# Changing a nanobody against molybdopterin synthase sulfur carrier subunit

Target, molybdopterin synthase sulfur carrier subunit (possibly one domain of it): MNRIKILFFATLRERAGVKSLELDIPSDMTVEGLKEKLSTDYPNLKASMHAVILTVNREYSFEEAVIPPNAEIGLFPPVSGG

Starting nanobody, the first template, numbered sequentially along the chain: QVQLVESGGGLVQAGGSLRLSCAASGLTSIPDALGWFRQAPGKEREFVAAILYGRIIFYADSVKGRFTISRDNSKNTQYLQMNSLKPEDTAVYYCAADVYDSRDPDKAEEYWGQGTQVTVSS

This is the structural model for those sequences.
């Protein structure tokens, strides 16, 4: 299990109900896996998760990327209307 | 005291262009996210464009290739250049800034302008 920190930007804070989270994830979890977990754990984020902008340690990241230990994840509101 | 002030909105015919400006005052650091959102009548506020961490630029799919976000750090001002405007772009456009304190993320603050109306006639 790896410890990570998630920062919610702008309107995602209201939907998540918090400004930030710390959680433990499997060491092999990908960006896609994290989006799925957040969709499950925070249903008010579910509609947004497929289109959010996700950064890992302040860099753009992609769905297949494995999340490193101690990562800072940034989530910014979706780029698409749907 | 932080203030964001938008300008440059107005009435324009389809196919035309507008440039929105957002002047910021009272900020003590460069925001972690700068962006534009819009809200059309009867719809939720939606994302348009952003600059994250001063270098990562994103656009909503509906505006990609037509809109360009930029920032002039010397003037503490961000811009949204809107080209090839369509009636569907009609909305109130809001400038936004997000500041995270890396020492205490729970002290993160978001700031919004009052909005500027953009109306695109057919």
């Amino acid at each position: 299990m790896n410890r990570i920190k998630i920062l919610f930007f702008a309107t995602l804070r209201e939907r998540a109900g918090v400004k930030s989270l710390e959680l433990d994830i499997p060491s092999d979890m990908t960006v896609e896996g994290l989006k799925e977990k957040l969709s499950t754990d925070y249903p008010n984020l579910k509609a947004s998760m497929h289109a959010v902008i996700l950064t890992v340690n302040r860099e753009y990241s992609f769905e297949e990327a494995v999340i490193p230990p101690n990562a800072e994840i940034g989530l910014f509101p979706p780029v698409s209307g749907g | 005291q932080v203030q964001l002030v938008e300008s440059g909105g107005g009435l324009v015919q389809a196919g035309g262009s507008l440039r929105l400006s957002c002047a910021a005052s009272g900020l003590t650091s460069i925001p972690d996210a700068l962006g534009w959102f819009r809200q059309a009548p009867g719809k939720e506020r939606e994302f348009v464009a952003a600059i994250l961490y001063g270098r990562i630029i994103f656009y909503a799919d509906s505006v990609k290739g037509r809109f360009t976000i930029s920032r002039d750090n010397s003037k503490n001002t961000q811009y949204l250049q809107m080209n090839s405007l369509k009636p569907e772009d009609t909305a109130v456009y809001y400038c936004a800034a997000d500041v995270y304190d890396s020492r205490d993320p729970d002290k993160a603050e978001e700031y919004w302008g009052q909005g500027t109306q953009v109306t695109v006639s057919s």

All structures here are modelled, and the effect of each change is inferred from how a structure prediction model rates the interface, so nothing below has been measured.

## CDR1, CDR2 and the end of CDR3

What happens when Asp32 in CDR1 becomes glutamate and Tyr53 in CDR2 becomes valine, D32E/Y53V? The mutant ranks far worse, and the template stays. In the template, the binder's Asp32 touches the target's Phe9 and forms a salt bridge with its Arg58, while Tyr53 lies against the target's Thr55 and Arg58. In the mutant, the model can't settle either new side chain against the target. Valine has no aromatic ring to lay over Arg58, which may matter, but the two changes come together and the blame can't be divided.

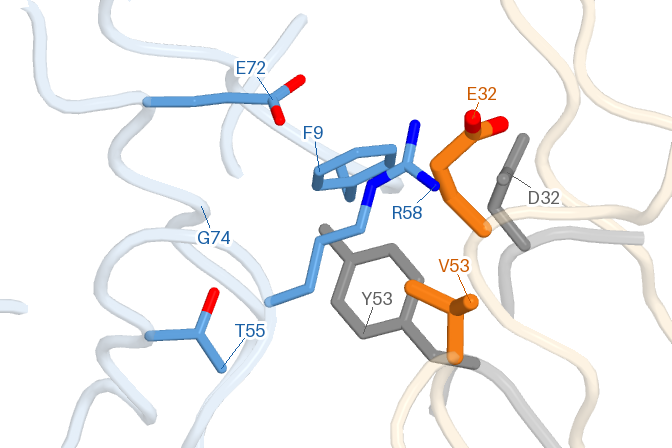
Close-up of D32E/Y53V, with the old side chains in gray, the new ones in orange, and target residues including Phe9, Thr55 and Arg58 in blue. In every panel, a dashed line is a polar contact in that particular model; the text counts only contacts that most of the models share.

What if Glu110, near the end of CDR3, becomes threonine, E110T? The modelled interface improves, and this mutant becomes the template. Glu110 forms a salt bridge with the target's Arg13, and Thr110 replaces it with a hydrogen bond to the same residue. Elsewhere, the binder's Ile56 gains contact with the target's Tyr60, while Tyr100 loses Arg13 and Pro105 loses Leu7. The binder's Asp98 still pairs with Arg13, which may be why the lost charge is tolerated. The contacts don't explain why the result is an actual gain.

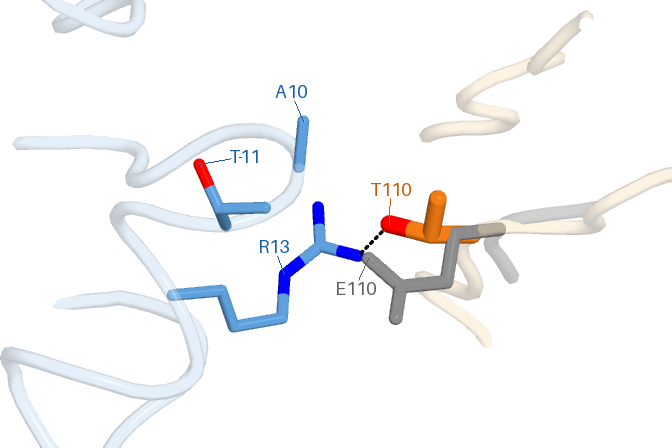
Close-up of E110T, with the target's Ala10, Thr11 and Arg13.

Does a longer acid suit position 106 in CDR3, as in D106E? It makes next to no difference, and the template is kept. The backbone of Asp106 hydrogen-bonds to the target's Lys19, and the backbone of Glu106 does the same. The mutant adds a hydrogen bond to the target's Ser20. Around it, a few contacts trade places: Pro105 gains Leu7, Ile56 gives up Tyr60, and Phe58 swaps Phe76 for Tyr60. A likely reading is that the lasting contact here belongs to the backbone, so the side chain counts for less.

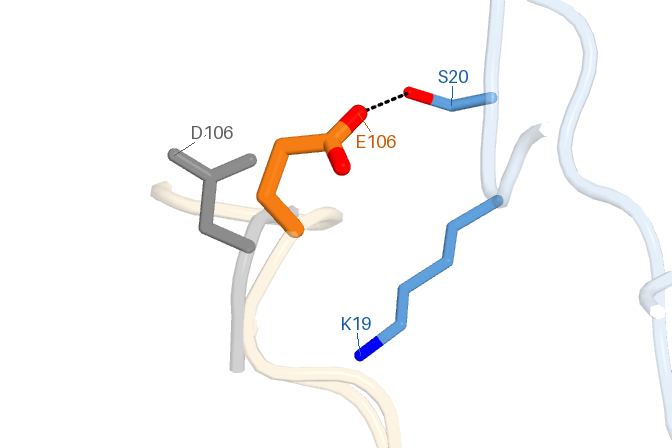
Close-up of D106E, with the target's Lys19 and Ser20.

## The middle of CDR2 and the tip of CDR3

Would a larger, aromatic side chain serve better at Leu52 in CDR2, as in L52F? This mutant ranks worse, so Leu52 stays. The leucine rests on the target's Phe76. Phenylalanine keeps that contact and adds the target's Ile53, so the position itself seems to gain. Nearby, the binder's Ile56 loses Tyr60, and Phe58 exchanges Phe76 for Tyr60. The ring may simply be too big for the space leucine fills, though the contact list alone doesn't prove it.

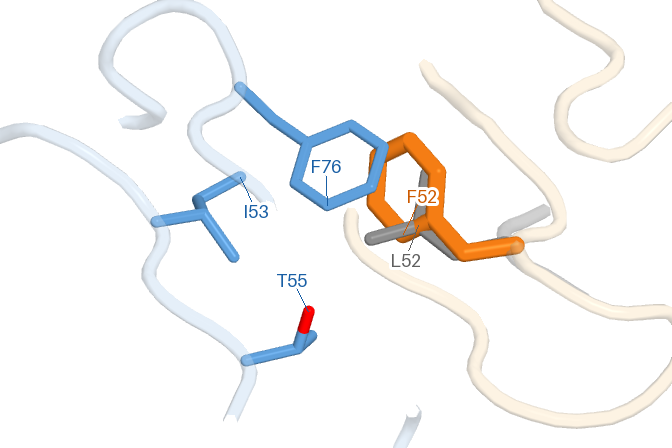
Close-up of L52F, with the target's Ile53, Thr55 and Phe76.

What does a positive charge do at Tyr53 in CDR2, as in Y53R? It is computed to be highly unfavorable, and the template is unchanged. Here Tyr53 lies against the target's Thr55, Arg58 and Phe76. The model finds no dependable position for the arginine that replaces it. Arginine gives up the aromatic ring and brings a positive charge close to the target's own Arg58, and like charges repel, which probably contributes.

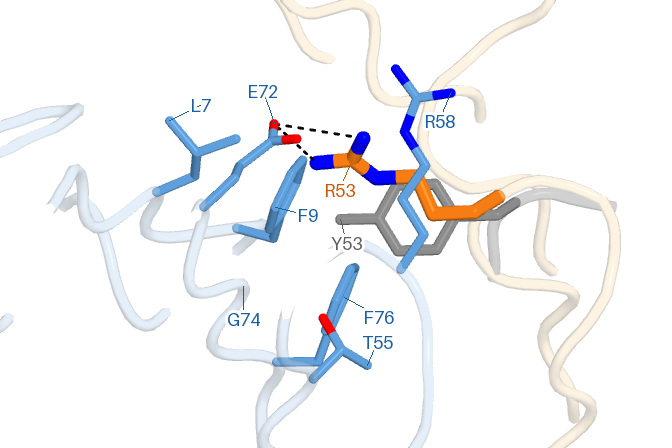
Close-up of Y53R, with target residues including Thr55, Arg58 and Phe76.

Can histidine stand in for Tyr100 in CDR3, as in Y100H? The ranking hardly moves, and the template remains. Tyr100 sits against the target's Leu7 and Phe9. His100 holds both contacts and adds a hydrogen bond to the target's Arg13. Both side chains carry a flat aromatic ring, which probably explains why one can replace the other. The extra hydrogen bond brings no clear predicted benefit.

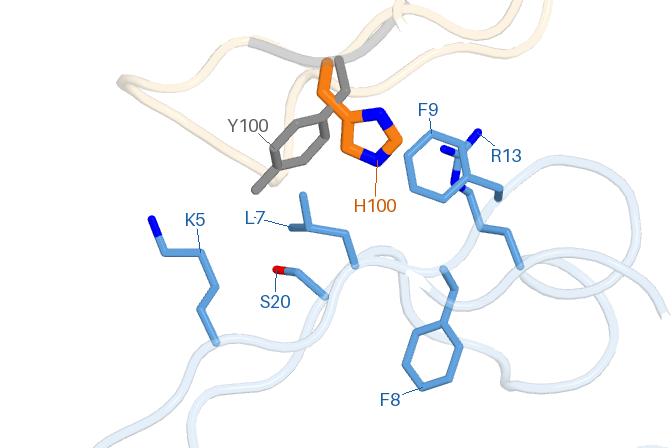
Close-up of Y100H, with target residues including Leu7, Phe9 and Arg13.

## CDR1, CDR2 and CDR3 around Phe76 and Arg13

What follows if Ala33 in CDR1 becomes tyrosine while Arg55 in CDR2 becomes lysine, A33Y/R55K? The pair is computed to be neutral, and the template carries on. Ala33 touches only the target's Phe76, whereas Tyr33 reaches Ala10, Phe76 and Pro77. Arg55 forms a salt bridge with the target's Glu59 and its side chain hydrogen-bonds to the backbone of Arg58; Lys55 keeps only the salt bridge. The binder's Asp61 also loses a backbone-to-backbone hydrogen bond with the target's Val79, and Phe58 trades Phe76 for Tyr60. New contact at 33 may offset losses elsewhere, but the pair can't show this.

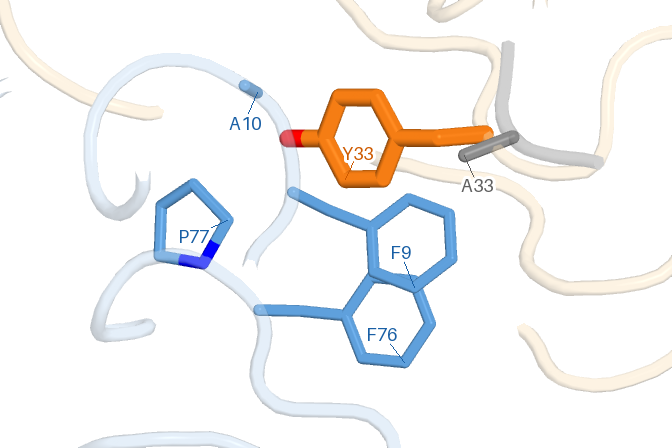
Close-up of A33Y, with the target's Phe9, Ala10, Phe76 and Pro77.

Is tyrosine a better large residue for position 52 in CDR2, as in L52Y? It is predicted to bind worse, and leucine is retained. Like phenylalanine before it, Tyr52 touches the target's Ile53 as well as Phe76. The same shifts appear at the binder's Ile56 and Phe58, and Asp61 again loses its backbone pairing with Val79. Two large aromatic residues have now fallen short here, which fits the idea that size is the difficulty and that a hydroxyl group doesn't relieve it.

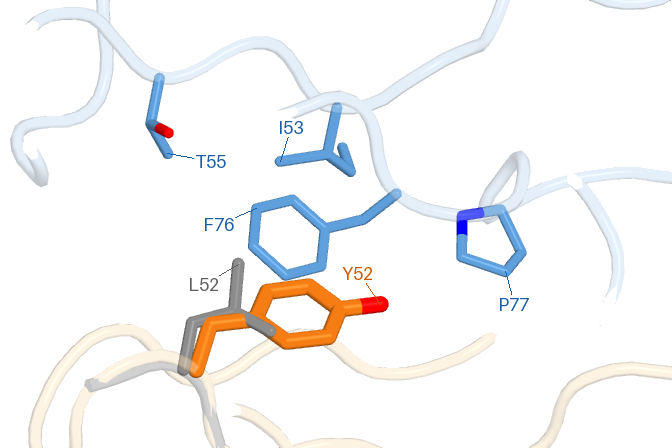
Close-up of L52Y, with the target's Ile53, Thr55, Phe76 and Pro77.

Does Tyr100 in CDR3 need its hydroxyl group, or will phenylalanine do, as in Y100F? Phenylalanine ranks level with tyrosine, and the template is not replaced. Phe100 stays against the target's Leu7 and Phe9 and also touches Arg13. At a distance, the binder's Phe58 swaps Phe76 for Tyr60. Since tyrosine, histidine and phenylalanine all come out about equal, the shared aromatic ring is probably what matters, and the hydroxyl looks dispensable.

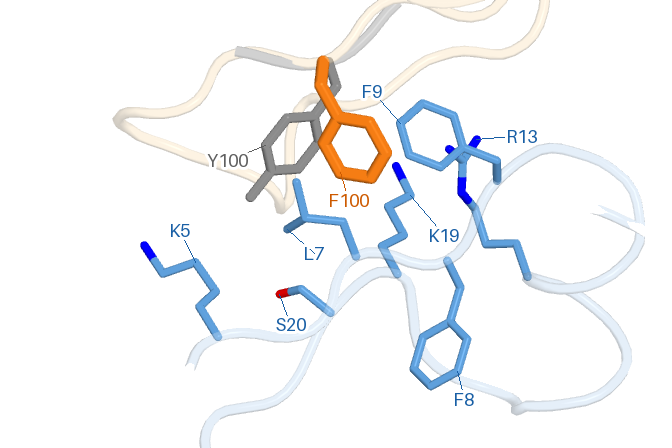
Close-up of Y100F, with target residues including Leu7, Phe9 and Arg13.

How does CDR2 respond when two neighbors change together, Arg55 to glutamine and Ile56 to valine, R55Q/I56V? The modelled interface deteriorates, and both original residues stay. Arg55 loses its salt bridge with the target's Glu59 and its hydrogen bond to the backbone of Arg58, and Gln55 does little more than graze Arg58. Ile56 lies against the target's Glu59 and Tyr60, but the shorter Val56 holds no lasting contact. Glutamine has no charge to offer Glu59, a plausible part of the loss, yet the valine could be responsible too.

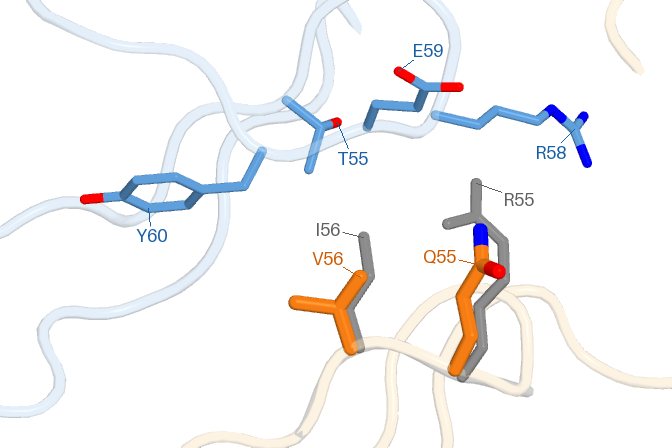
Close-up of R55Q/I56V, with the target's Thr55, Arg58, Glu59 and Tyr60.

## Leu52 and Asp106

What if position 52 in CDR2 carries a charge, as in L52K? The mutant ranks far worse, a larger drop than either aromatic change gives at this position, and the template holds. Leu52 rests on the target's Phe76, but the model offers no trustworthy placement for Lys52. A charged side chain is a poor match for a greasy aromatic neighbor, which is the likely reason.

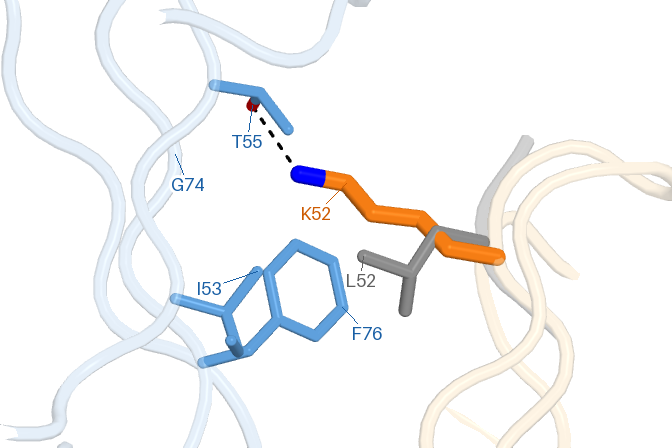
Close-up of L52K, with the target's Ile53, Thr55, Gly74 and Phe76.

Does position 106 in CDR3 need its negative charge, or is asparagine enough, as in D106N? Asparagine performs about as well as aspartate, and the template stays put. The backbone hydrogen bond to the target's Lys19 survives, and Asn106 adds one to Ser20. Pro105 gains Leu7, and the binder's Ile56 and Phe58 shift as they do with D106E. This suggests that the charge is not essential here, even with Lys19 so near.

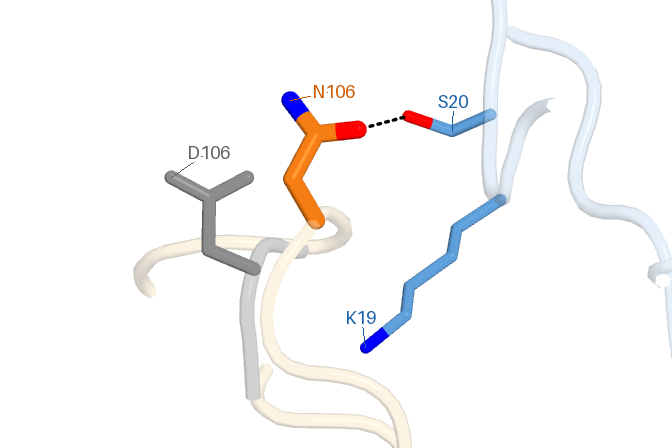
Close-up of D106N, with the target's Lys19 and Ser20.

## Position 58 and its surroundings

What do leucine at Phe58 in CDR2 and glutamate at Asp98 in CDR3 do together, as in F58L/D98E? The pair is computed to be unfavorable, and the template is kept. Phe58 touches the target's Ile53, Phe76 and Val79, and Leu58 loses Phe76. Glu98 retains everything Asp98 has: contact with the target's Phe9, a hydrogen bond to the backbone of Ala10 and a salt bridge with Arg13. Farther off, the binder's Asp32 loses Phe9, Ile56 loses Glu59 and Trp112 loses Thr11, while Pro105 gains Lys5 and Leu7. These contacts don't settle which change does the harm.

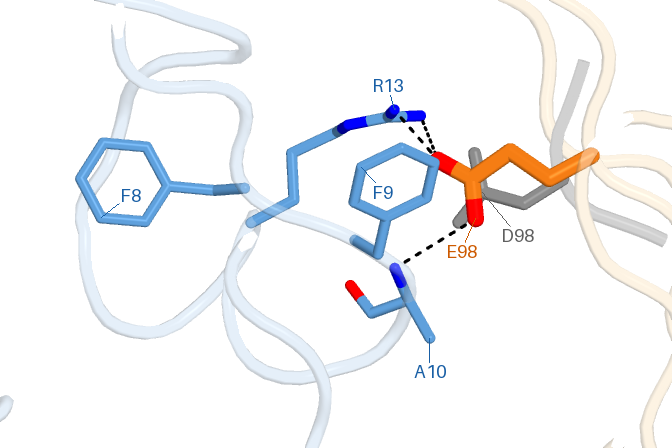
Close-up of D98E, with the target's Phe8, Phe9, Ala10 and Arg13.

What comes of putting proline at Tyr53 in CDR2 and tryptophan at Asp106 in CDR3, Y53P/D106W? This mutant ranks far worse, and neither change is adopted. Tyr53's contacts with the target's Thr55, Arg58 and Phe76 can't be traced to proline, nor can Asp106's backbone hydrogen bond to Lys19 be traced to tryptophan, because the model places neither residue reliably. Proline lacks tyrosine's aromatic ring, as valine and arginine do, so position 53 is a reasonable suspect. The bulky tryptophan is never tested alone and may share the blame.

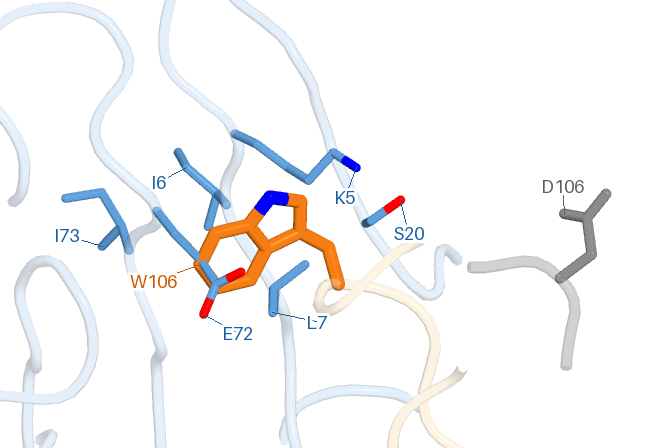
Close-up of D106W, laid onto the earlier design's pose, with target residues including Lys5, Leu7 and Ser20.

Can a small polar residue replace Phe58 in CDR2, as in F58N? The result is roughly even with the template, which is therefore retained. Asn58 keeps the target's Ile53, loses Phe76 and Val79, and both touches and hydrogen-bonds to Tyr60. The binder's Asp32 no longer reaches Phe9. The new polar contact may make up for the lost greasy ones. Because asparagine gets by without a ring, a missing ring can't by itself explain the poor showing of F58L/D98E.

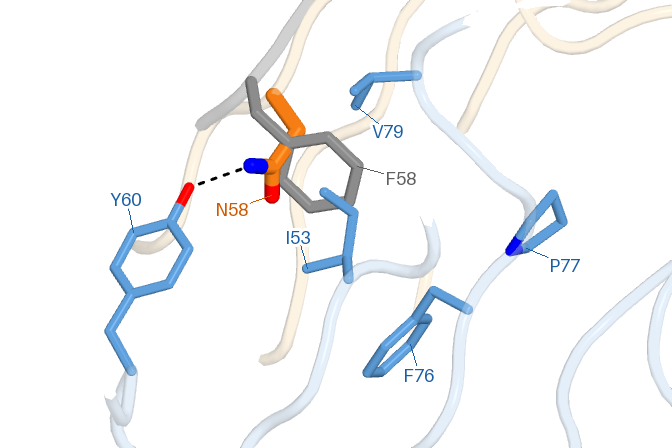
Close-up of F58N, with the target's Ile53, Tyr60, Phe76, Pro77 and Val79.

And if Phe58 keeps its ring but gains a hydroxyl group, as in F58Y? The mutant ranks better and becomes the template. Tyr58 stays against the target's Ile53 and Val79 but loses Phe76. Beside it, the binder's Asp61 now touches Val79 while Phe47 lets it go. The contacts alone don't account for the improvement. One cautious inference is that this position suits a side chain with both greasy and polar character.

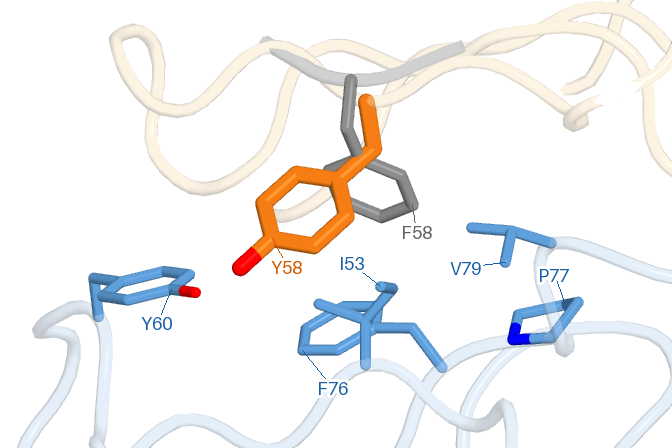
Close-up of F58Y, with the target's Ile53, Tyr60, Phe76, Pro77 and Val79.

## CDR1 beside the end of CDR3

What happens when Ala33 in CDR1 becomes phenylalanine and Lys107 in CDR3 becomes glutamate, A33F/K107E? The modelled interface improves by a wide margin, and the mutant becomes the template. Ala33 touches only the target's Phe76, while Phe33 covers Ala10, Phe76 and Pro77. At 107, both the old lysine and the new glutamate make only fleeting contact with the target's Lys19. The binder's Tyr53 also gains a hydrogen bond to Thr55. The added greasy surface at 33 is the likelier source of the gain, but swapping a positive charge for a negative one near Lys19 could also help, and the two are not separated.

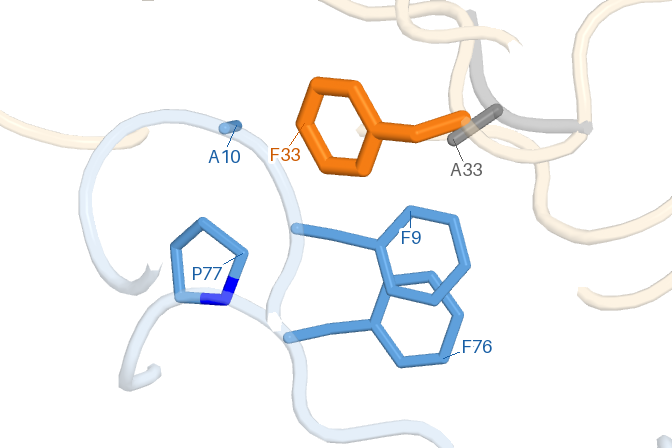
Close-up of A33F, with the target's Phe9, Ala10, Phe76 and Pro77.

## The whole interface

The best design overall is this last template, which carries A33F, F58Y, K107E and E110T and ranks far better than the starting nanobody: QVQLVESGGGLVQAGGSLRLSCAASGLTSIPDFLGWFRQAPGKEREFVAAILYGRIIYYADSVKGRFTISRDNSKNTQYLQMNSLKPEDTAVYYCAADVYDSRDPDEAETYWGQGTQVTVSS

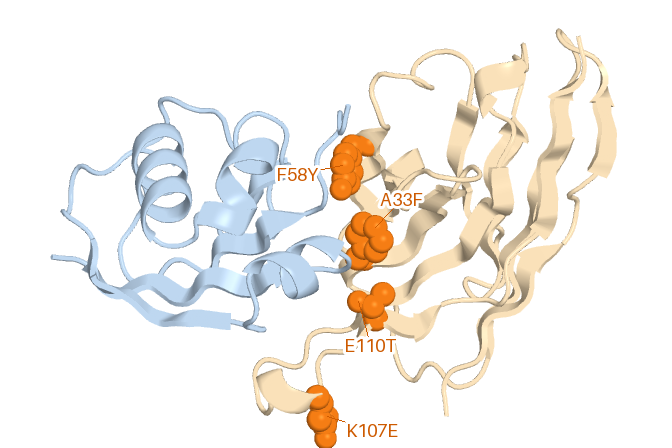
The whole final complex, with the target in pale blue, the binder in pale orange, and the side chains that differ from the start as orange spheres.

What does this target want from a binder? Around its Phe76 and Pro77, the predictions favor greasy side chains of the right size. Leucine is the best residue tried at 52, where aromatic rings rank worse and lysine far worse. At 33, phenylalanine spreads over Ala10, Phe76 and Pro77, though its benefit is seen only alongside K107E. At 58, tyrosine is favored, and in the final model it also hydrogen-bonds to the backbone of Pro77. Asparagine merely holds level with phenylalanine there, and leucine is tested only in a losing pair.

Tyr53 deserves the most protection. Every mutant that replaces it ranks far worse, although only arginine is tried there alone. At 100, any of the three aromatic residues tried will serve against Leu7 and Phe9.

The target's charged residues call for partners of opposite charge. In the final model, the binder's Asp32 pairs with Arg58, Arg55 with Glu59, Asp98 with Arg13 and Glu44 with Arg15. The predictions give reason to keep Arg55, or at least its positive charge, but its changes are always paired with others, as are those at 32 and 98. More charge is not always better: threonine outranks glutamate at 110, where it hydrogen-bonds to Arg13. At 106, where the backbone holds Lys19, aspartate, glutamate and asparagine are interchangeable, while tryptophan remains a risk that is not isolated.

For a next design, then, the predictions favor keeping Tyr53 and Leu52, filling the space near Ala10 and Pro77 with an aromatic ring, and keeping positive charge away from Arg58 and the greasy patch at Phe76.